# Side-chain changes in a nanobody against an AlpA family regulator

The target was an AlpA family transcriptional regulator from Hyphomicrobiales.

Target sequence: MTNFDQTKIGETGMNSTPYLTGPQVQQRFGISEMSLWRWANDDSLQFPKPMKIRGRKFYRLDEIERWEREQMEARA

Starting nanobody, numbered sequentially along the chain: QLQLVESGGGLVQAGGSMRLSCAASGTIDDYNFGWHRQAPGKQRELVAKIVVVETTYDDSVKGRFTISRDNTKNTVYLQMNSLKVEDTAVYYCAARRLGGSRYGYWGQGTQVTVSS

Predicted starting complex, target first:
């Protein structure tokens, strides 16, 4: 543990953005795995594309947060 | 077809609290929700909405009402605190599809009456 500021922001803070796993995205939005699949495959939603590593999906936190803001602005 | 049923309304004294529920017939994961109300002789107005996870409130209820959702129970809630006589209305739960532009699914409403 280096210092509080790095821990408080929830990321390394240096050269990388925190990633969420598929289950972590599901937990964040309170949605099922099937629903996450539907969101990711609906081009009209423009949901963030995951990075795939050995079949596992990882989503950039900053892209998830940007998408959330866009939903508020576009769907008022 | 998503069906919505509101419950929890009734009579409450001014200054009191009440929690409305909106039970859905199926998964709500792909929907955004709003609570609307209509007082006698007035137009229906949106008072609270939840878009994905973000909530927004009409100024008349900000700080007093809280919308929330529990997707595991397919239910949306409206917690109403510090109720005023002017909050008296029929309250409707409404849903629109994620990515959609208008509320296409409506409950039949629940009456909330605030007595002084």
């Amino acid at each position: 543990m280096t210092n509080f500021d790095q821990t408080k922001i929830g990321e390394t803070g240096m050269n990388s953005t925190p990633y969420l796993t598929g289950p972590q995205v599901q937990q964040r939005f309170g949605i099922s795995e099937m629903s996450l699949w539907r969101w990711a495959n609906d081009d009209s939603l423009q949901f963030p594309k995951p990075m795939k590593i050995r079949g596992r999906k990882f989503y950039r936190l900053d892209e998830i947060e940007r998408w959330e803001r866009e939903q508020m602005e576009a769907r008022a | 077809q998503l069906q919505l049923v509101e419950s929890g309304g009734g009579l409450v004294q001014a200054g009191g609290s009440m929690r409305l529920s909106c039970a859905a017939s199926g998964t709500i994961d792909d929907y955004n929700f709003g609570w609307h109300r209509q007082a006698p002789g007035k137009q229906r107005e949106l008072v609270a909405k939840i878009v994905v996870v973000e909530t927004t409130y009409d100024d008349s209820v900000k700080g007093r009402f809280t919308i929330s959702r529990d997707n595991t129970k397919n239910t949306v809630y409206l917690q109403m605190n510090s109720l005023k006589v002017e909050d008296t209305a029929v309250y409707y739960c409404a849903a629109r599809r994620l990515g959609g532009s208008r509320y296409g699914y409506w409950g039949q409403g629940t009456q909330v009456t605030v007595s002084s």

Nothing here was measured: every structure and every effect on binding is a computed prediction.

## p.Val51Phe and p.Glu54Phe

In the binder's CDR2, Val51 lay against target Gln71 and Met72, while Glu54 touched Met72 near the like-charged target Glu68. With both changed to phenylalanine, the variant was predicted to bind far more weakly, and the starting sequence remained the working design. Phe51 kept the valine's partners and Phe54 rested on Glu68 and Met72, so the contacts did not explain the loss.

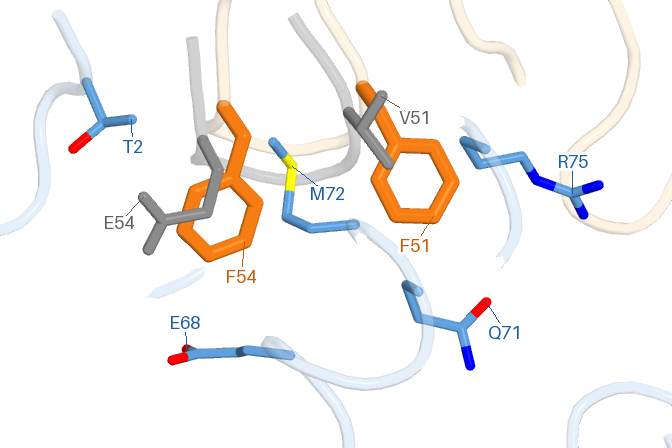
Changes p.Val51Phe and p.Glu54Phe, with old side chains gray, new ones orange, and target residues, including Glu68, Gln71 and Met72, blue. Only one of the repeated predictions is pictured each time, with dashes for its possible hydrogen bonds; the text counts only contacts that most of the models share.

## p.Asp30Tyr and p.Glu54Phe

The same change at Glu54 was paired with replacement of CDR1 Asp30, which formed a salt bridge with target Arg38 and a hydrogen bond with Trp39. Predicted binding was again far weaker. Phe54 sat as before, and Tyr30 lay against Arg38 and Trp39 without either polar bond, suggesting that packing was a poor substitute for the carboxylate.

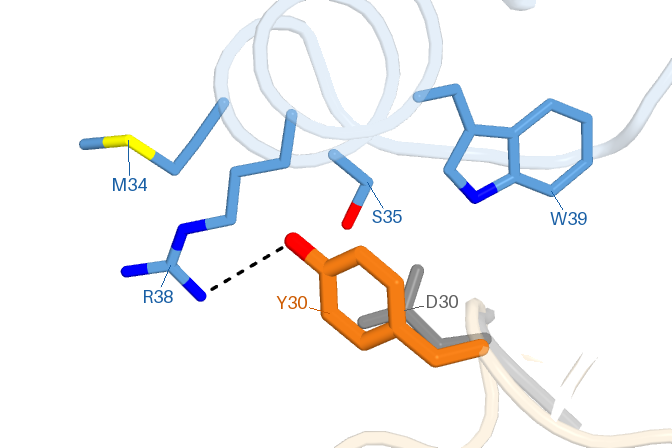
Change p.Asp30Tyr beside target Arg38 and Trp39.

## p.Lys49Asp and p.Thr56Asn

In CDR2, Lys49 only grazed target Arg75 and Ala76, and Thr56 hardly reached Met72. The variant was predicted to bind more tightly and became the working design. Asp49 formed a salt bridge with Arg75, against which binder Asn56 and Val51 now also packed. Exchanging a positive charge for a negative one beside an arginine probably helped, although this pairing did not separate the two changes.

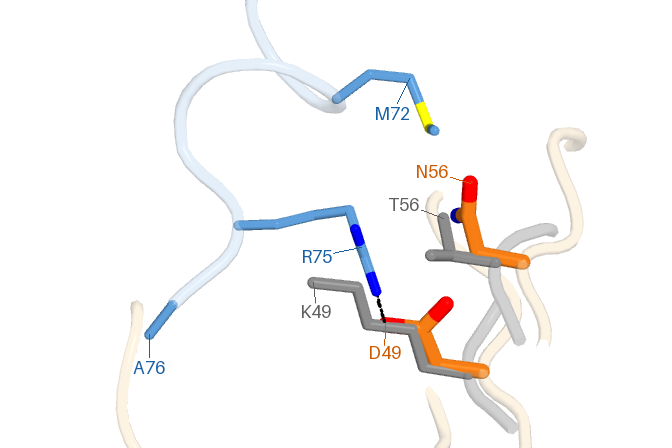
Changes p.Lys49Asp and p.Thr56Asn with target Met72, Arg75 and Ala76.

## p.Asp29Leu and p.Asn56Asp

CDR1 Asp29 touched target Ile31 and Ser35 and was hydrogen-bonded to Ser35 and the Ser32 backbone; binder Asn56 leaned on target Arg75. Together, the replacements were predicted to weaken binding greatly. The variant could not be placed reliably on the target. Leucine cannot make the aspartate's side-chain hydrogen bonds, which may account for part of the loss.

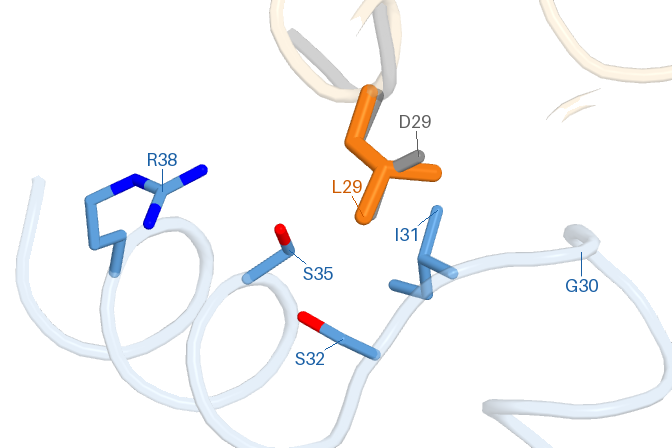
Change p.Asp29Leu, overlaid on the earlier pose, near target Ile31, Ser32 and Ser35.

## p.Val53Ile and p.Leu98Gln

CDR2 Val53 contacted target Phe29, and CDR3 Leu98 sat against target Trp39, Leu45 and Trp67. This variant was predicted to bind much more weakly, and its position was uncertain. A polar amide would plausibly suit that hydrophobic patch poorly, though the extra bulk of Ile53 could also have contributed.

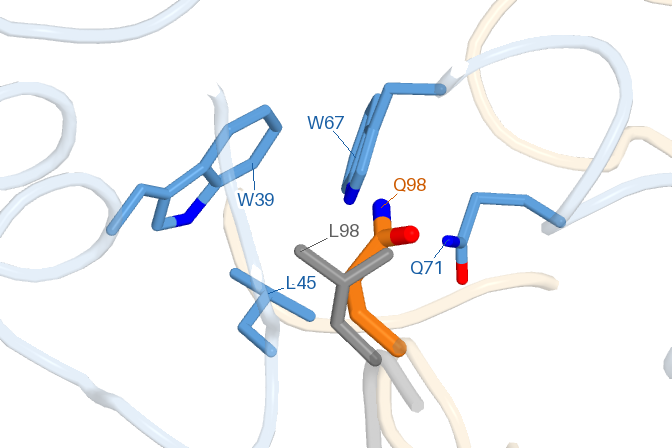
Change p.Leu98Gln among target Trp39, Leu45 and Trp67.

## p.Val52Asn and p.Gly99Phe

CDR2 Val52 nestled against target Phe29, Trp67 and Gln71, whereas CDR3 Gly99 merely brushed target Leu45 and Gln71. Far weaker binding was predicted for the double change. No dependable complex emerged, so either a polar group among aromatic rings or a bulky ring in place of glycine might have been responsible.

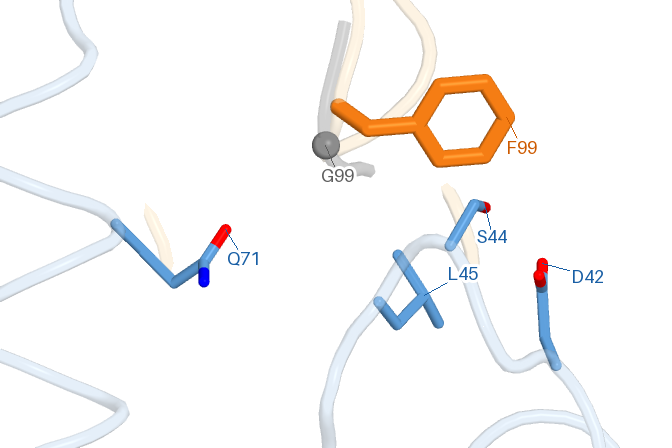
Change p.Gly99Phe, superimposed on the earlier pose, near target Ser44, Leu45 and Gln71.

## p.Asp29Gly

This single change removed the binder side chain that met target Ile31, Ser32 and Ser35. The variant was predicted to bind far more weakly and had no well-defined placement. Asp29 therefore seemed important in itself, probably as a hydrogen-bonding anchor, although glycine may also have loosened CDR1.

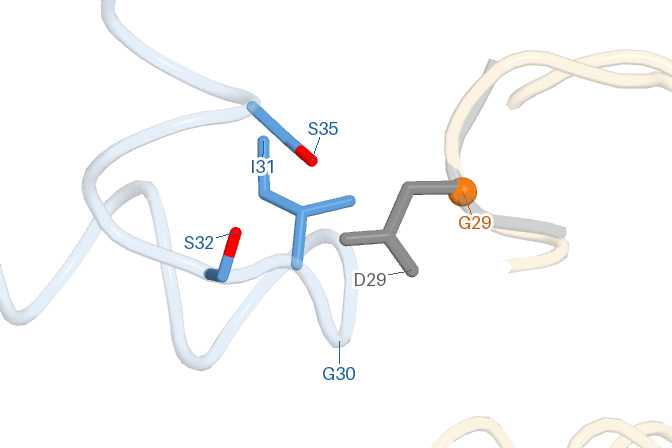
Change p.Asp29Gly, laid onto the earlier pose, with target Ile31, Ser32 and Ser35.

## p.Asp29Ser and p.Asp30Ser

Serine replaced both CDR1 aspartates, which between them bonded to target Ser32, Ser35, Arg38 and Trp39. Binding was computed to be much weaker, with no trustworthy arrangement of the chains. Serine can form hydrogen bonds, but it presumably lacked the reach and charge that these positions needed.

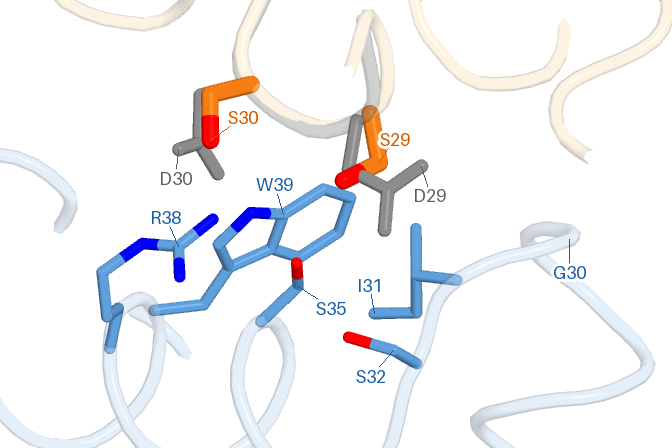
Changes p.Asp29Ser and p.Asp30Ser, overlaid on the earlier pose, with target Ser32, Ser35, Arg38 and Trp39.

## p.Asp49Ala and p.Val51Tyr

Binder Asp49 was paired with target Arg75, and binder Val51 touched target Gln71, Met72 and Arg75. The resulting nanobody was predicted to bind far more weakly. Ala49 made no lasting contact, and Tyr51 kept only Met72. Elsewhere, binder Val52 traded target Gln71 for Trp39 and binder Val53 reached target Glu68, while binder Asn56 and Leu98 lost target Arg75 and Leu45, respectively. The missing salt bridge and the larger ring may together have shifted the interface.

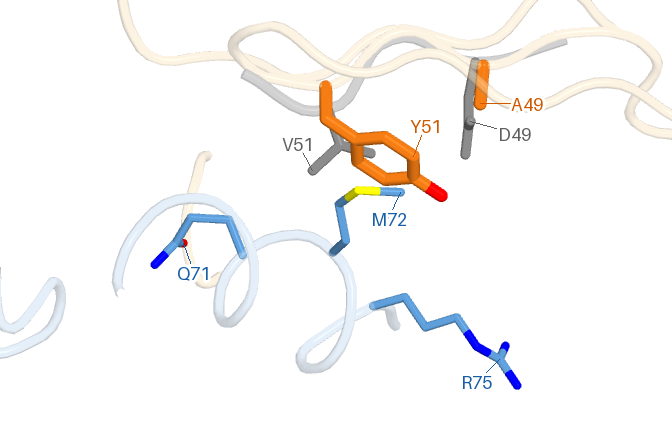
Changes p.Asp49Ala and p.Val51Tyr facing target Gln71, Met72 and Arg75.

## p.Asp29Gly and p.Asp30Tyr

Two earlier CDR1 changes were combined, removing the carboxylates that bonded to target Ser32, Ser35, Arg38 and Trp39. The prediction was for far weaker binding. New contacts could not be assigned with confidence, as with p.Asp29Gly alone, so tyrosine apparently offered no rescue.

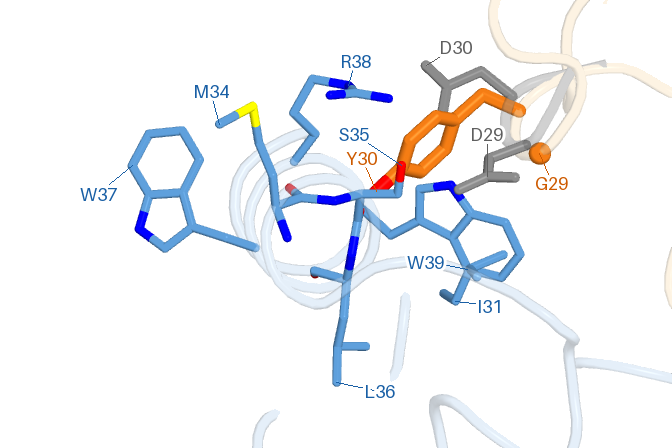
Changes p.Asp29Gly and p.Asp30Tyr, set onto the earlier pose, near target Ser35, Arg38 and Trp39.

## p.Val52Tyr and p.Val53Asn

Both of these CDR2 valines touched target Phe29, with Val52 also meeting target Trp67 and Gln71. Their replacement gave a variant predicted to bind much more weakly. Its placement was unresolved, but tyrosine may have crowded the site, and asparagine may have been too polar beside Phe29.

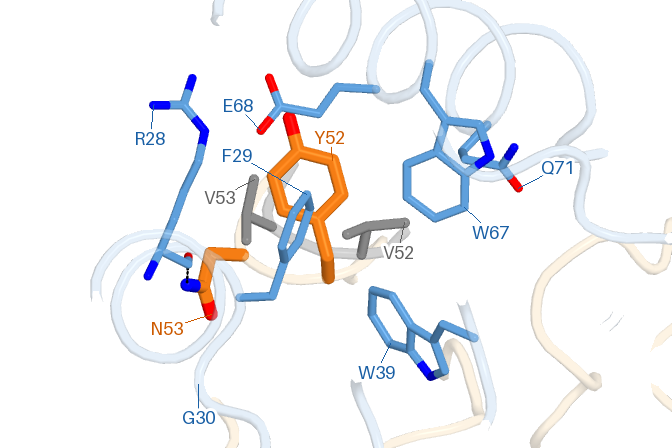
Changes p.Val52Tyr and p.Val53Asn with target Phe29, Trp67 and Gln71.

## p.Glu54Phe

Binder Glu54, lying on target Met72 and close to the negative charge of target Glu68, was now changed alone. Tighter binding was predicted, and Phe54 joined the working design. The ring packed against Glu68 and Met72, while binder Val53 gained contact with Glu68 and binder Asn56 with Met72. Relief of charge repulsion and added nonpolar surface were the likely reasons. The earlier losses involving Phe54 thus pointed to its partners, Phe51 and Tyr30, although those variants also lacked Asp49 and Asn56.

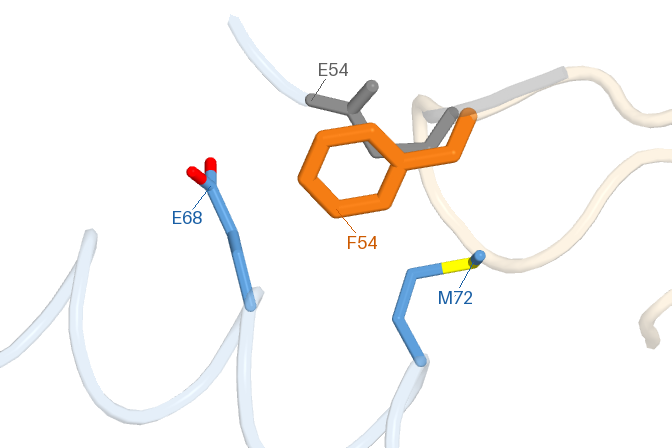
Change p.Glu54Phe beside target Glu68 and Met72.

## p.Asp49Lys

Binder Asp49, the salt-bridge partner of target Arg75, was returned to its original lysine. This variant was predicted to bind more weakly. Lys49 only skimmed target Met72 and Ala76, and binder Asn56 lost its contact with Arg75. The reversal isolated position 49 and supported the value of a negative charge there.

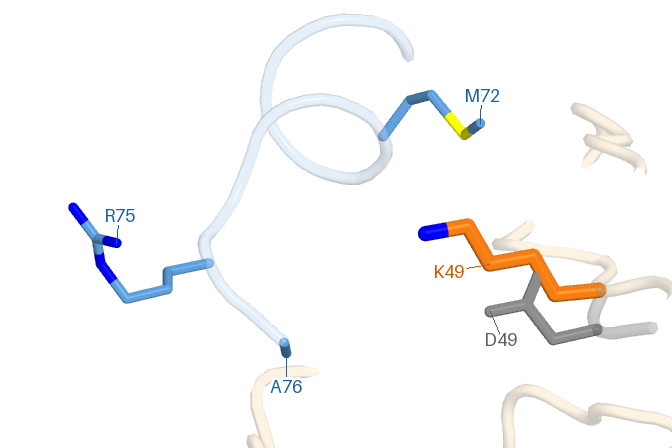
Change p.Asp49Lys near target Met72, Arg75 and Ala76.

## p.Asp30Tyr and p.Leu98Val

In the working design, Asp30 bonded to target Arg38 and Trp39, and Leu98 rested on target Trp39 and Leu45. Changing both greatly weakened predicted binding. Tyr30 lay against target Ser35, Arg38 and Trp39, while Val98 touched only target Trp67. Binder Val53 gained target Arg28, but framework Asn71 lost its hydrogen bond to the target Phe29 backbone and its packing against Gly30. Both the lost salt bridge and the shorter CDR3 side chain could have mattered.

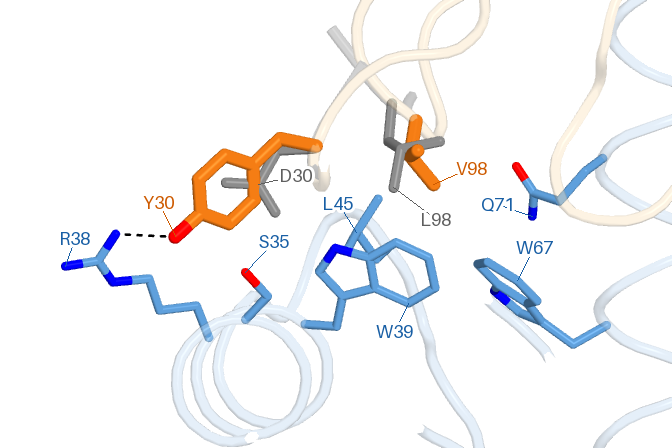
Changes p.Asp30Tyr and p.Leu98Val with target Arg38, Trp39, Leu45 and Trp67.

## p.Phe54Lys and p.Asn56Asp

Binder Phe54 covered target Glu68 and Met72, and binder Asn56 touched target Met72 and Arg75. With charges at both positions, the nanobody was predicted to bind more weakly. Lys54 kept the ring's partners, Asp56 retained only Met72, and binder Val52 gained target Trp39. Neither new charge formed a salt bridge despite opposite charges nearby, so the cost of partly burying them may have gone unrepaid.

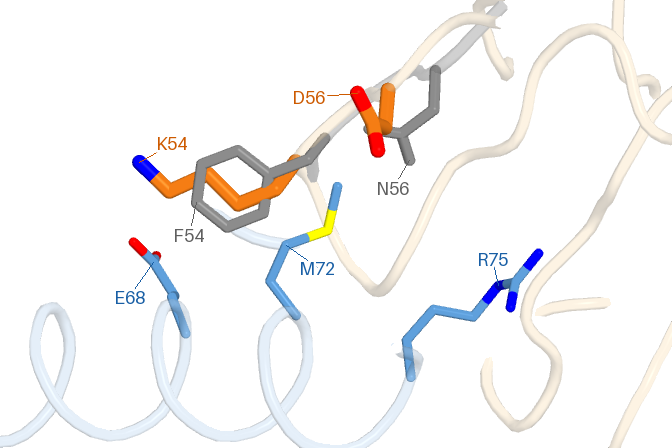
Changes p.Phe54Lys and p.Asn56Asp facing target Glu68, Met72 and Arg75.

## p.Asp29Glu and p.Val52Trp

Larger residues replaced binder Asp29, which bonded to target Ser32 and Ser35, and binder Val52, which met target Phe29, Trp67 and Gln71. The variant was predicted to bind far more weakly, and no reliable binding geometry was found. Glutamate may have overshot the hydrogen-bond partners, or tryptophan may not have fitted.

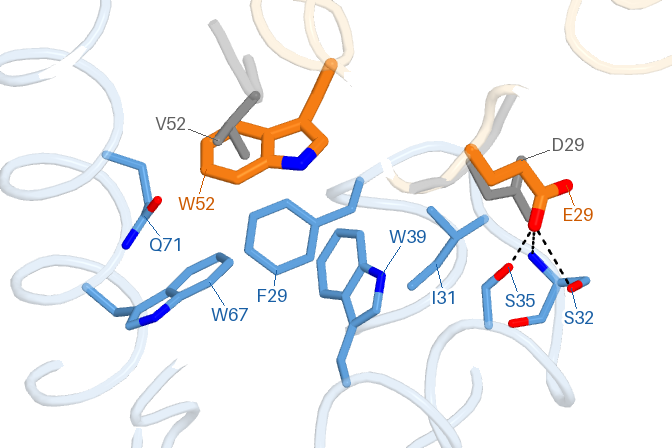
Changes p.Asp29Glu and p.Val52Trp with target Phe29, Ser32, Ser35 and Trp67.

## p.Val52Leu and p.Gly99Ser

Binder Val52 still lay against target Phe29, Trp67 and Gln71, and binder Gly99 scarcely reached target Leu45. This pair was predicted to tighten binding, and both changes entered the working design. Leu52 kept the valine's partners and added target Trp39 and Glu68, whereas Ser99 only grazed target Ser44 and Leu45. Binder Val53 and Asn56 gave up target Glu68 and Met72, respectively. Fuller packing by leucine was a plausible explanation, but neither change was examined alone.

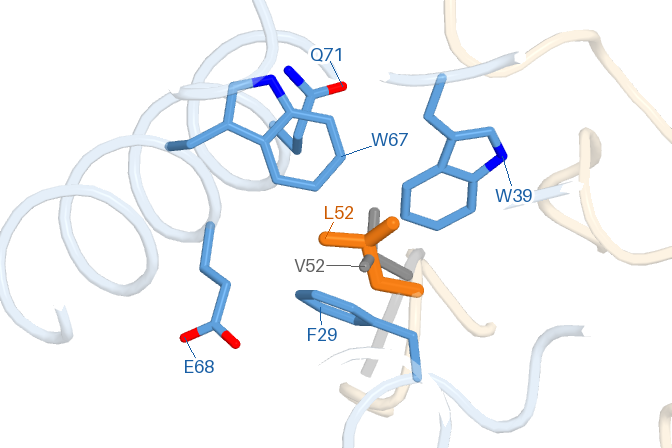
Change p.Val52Leu among target Phe29, Trp39, Trp67, Glu68 and Gln71.

## p.Val51Leu

The same lengthening was applied to binder Val51, which touched target Gln71, Met72 and Arg75. Weaker binding was predicted, and valine was retained. Leu51 kept Met72 and Arg75 but lost Gln71. Together with the phenylalanine and tyrosine variants, this suggested that the position suited a compact side chain.

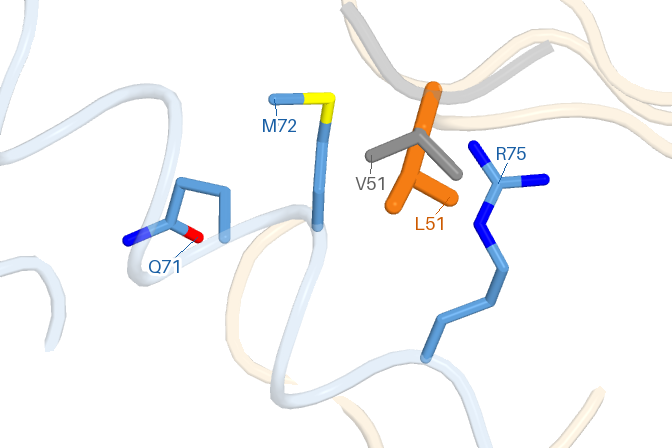
Change p.Val51Leu beside target Gln71, Met72 and Arg75.

## The resulting design and the target's preferences

The best design carried p.Lys49Asp, p.Val52Leu, p.Glu54Phe, p.Thr56Asn and p.Gly99Ser. It was predicted to bind far more tightly than the starting nanobody, through a confidently modelled interface.

Final sequence: QLQLVESGGGLVQAGGSMRLSCAASGTIDDYNFGWHRQAPGKQRELVADIVLVFTNYDDSVKGRFTISRDNTKNTVYLQMNSLKVEDTAVYYCAARRLSGSRYGYWGQGTQVTVSS

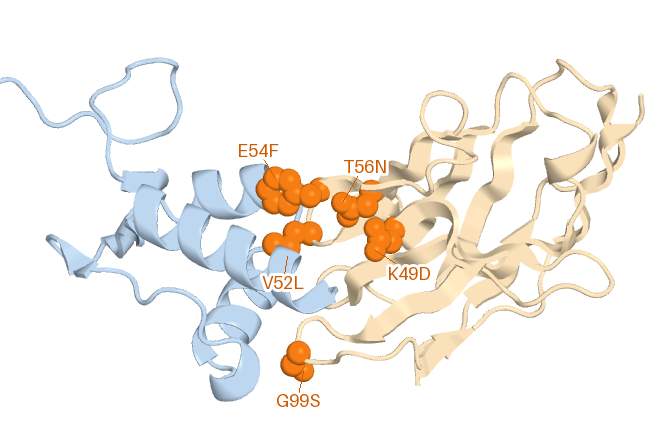
The whole final complex, with the target pale blue, the binder pale orange and the changed side chains as orange spheres.

The predictions favored a nonpolar center flanked by aspartates. Binder Asp29 was hydrogen-bonded to target Ser32 and Ser35, binder Asp30 engaged target Arg38 and Trp39, and binder Asp49 paired with target Arg75. Neutral Asn56 of the binder also rested on Arg75, and framework Asn71 bonded to the target Gly30 backbone.

Between these anchors, the favored binder residues were hydrophobic and matched in size to their sites: Val51 on the target helix bearing Gln71, Met72 and Arg75; Leu52 among target Phe29, Trp39 and Trp67; Val53 on target Phe29; Phe54 over target Glu68 and Met72; and Leu98 on target Trp39 and Leu45.

The predictions argued against replacing the CDR1 aspartates, placing like charges beside target Glu68 or Arg75, and enlarging binder position 51. On the less certain evidence of paired changes, they also disfavored aromatic rings at binder position 52 and polar side chains at binder positions 52, 53 and 98.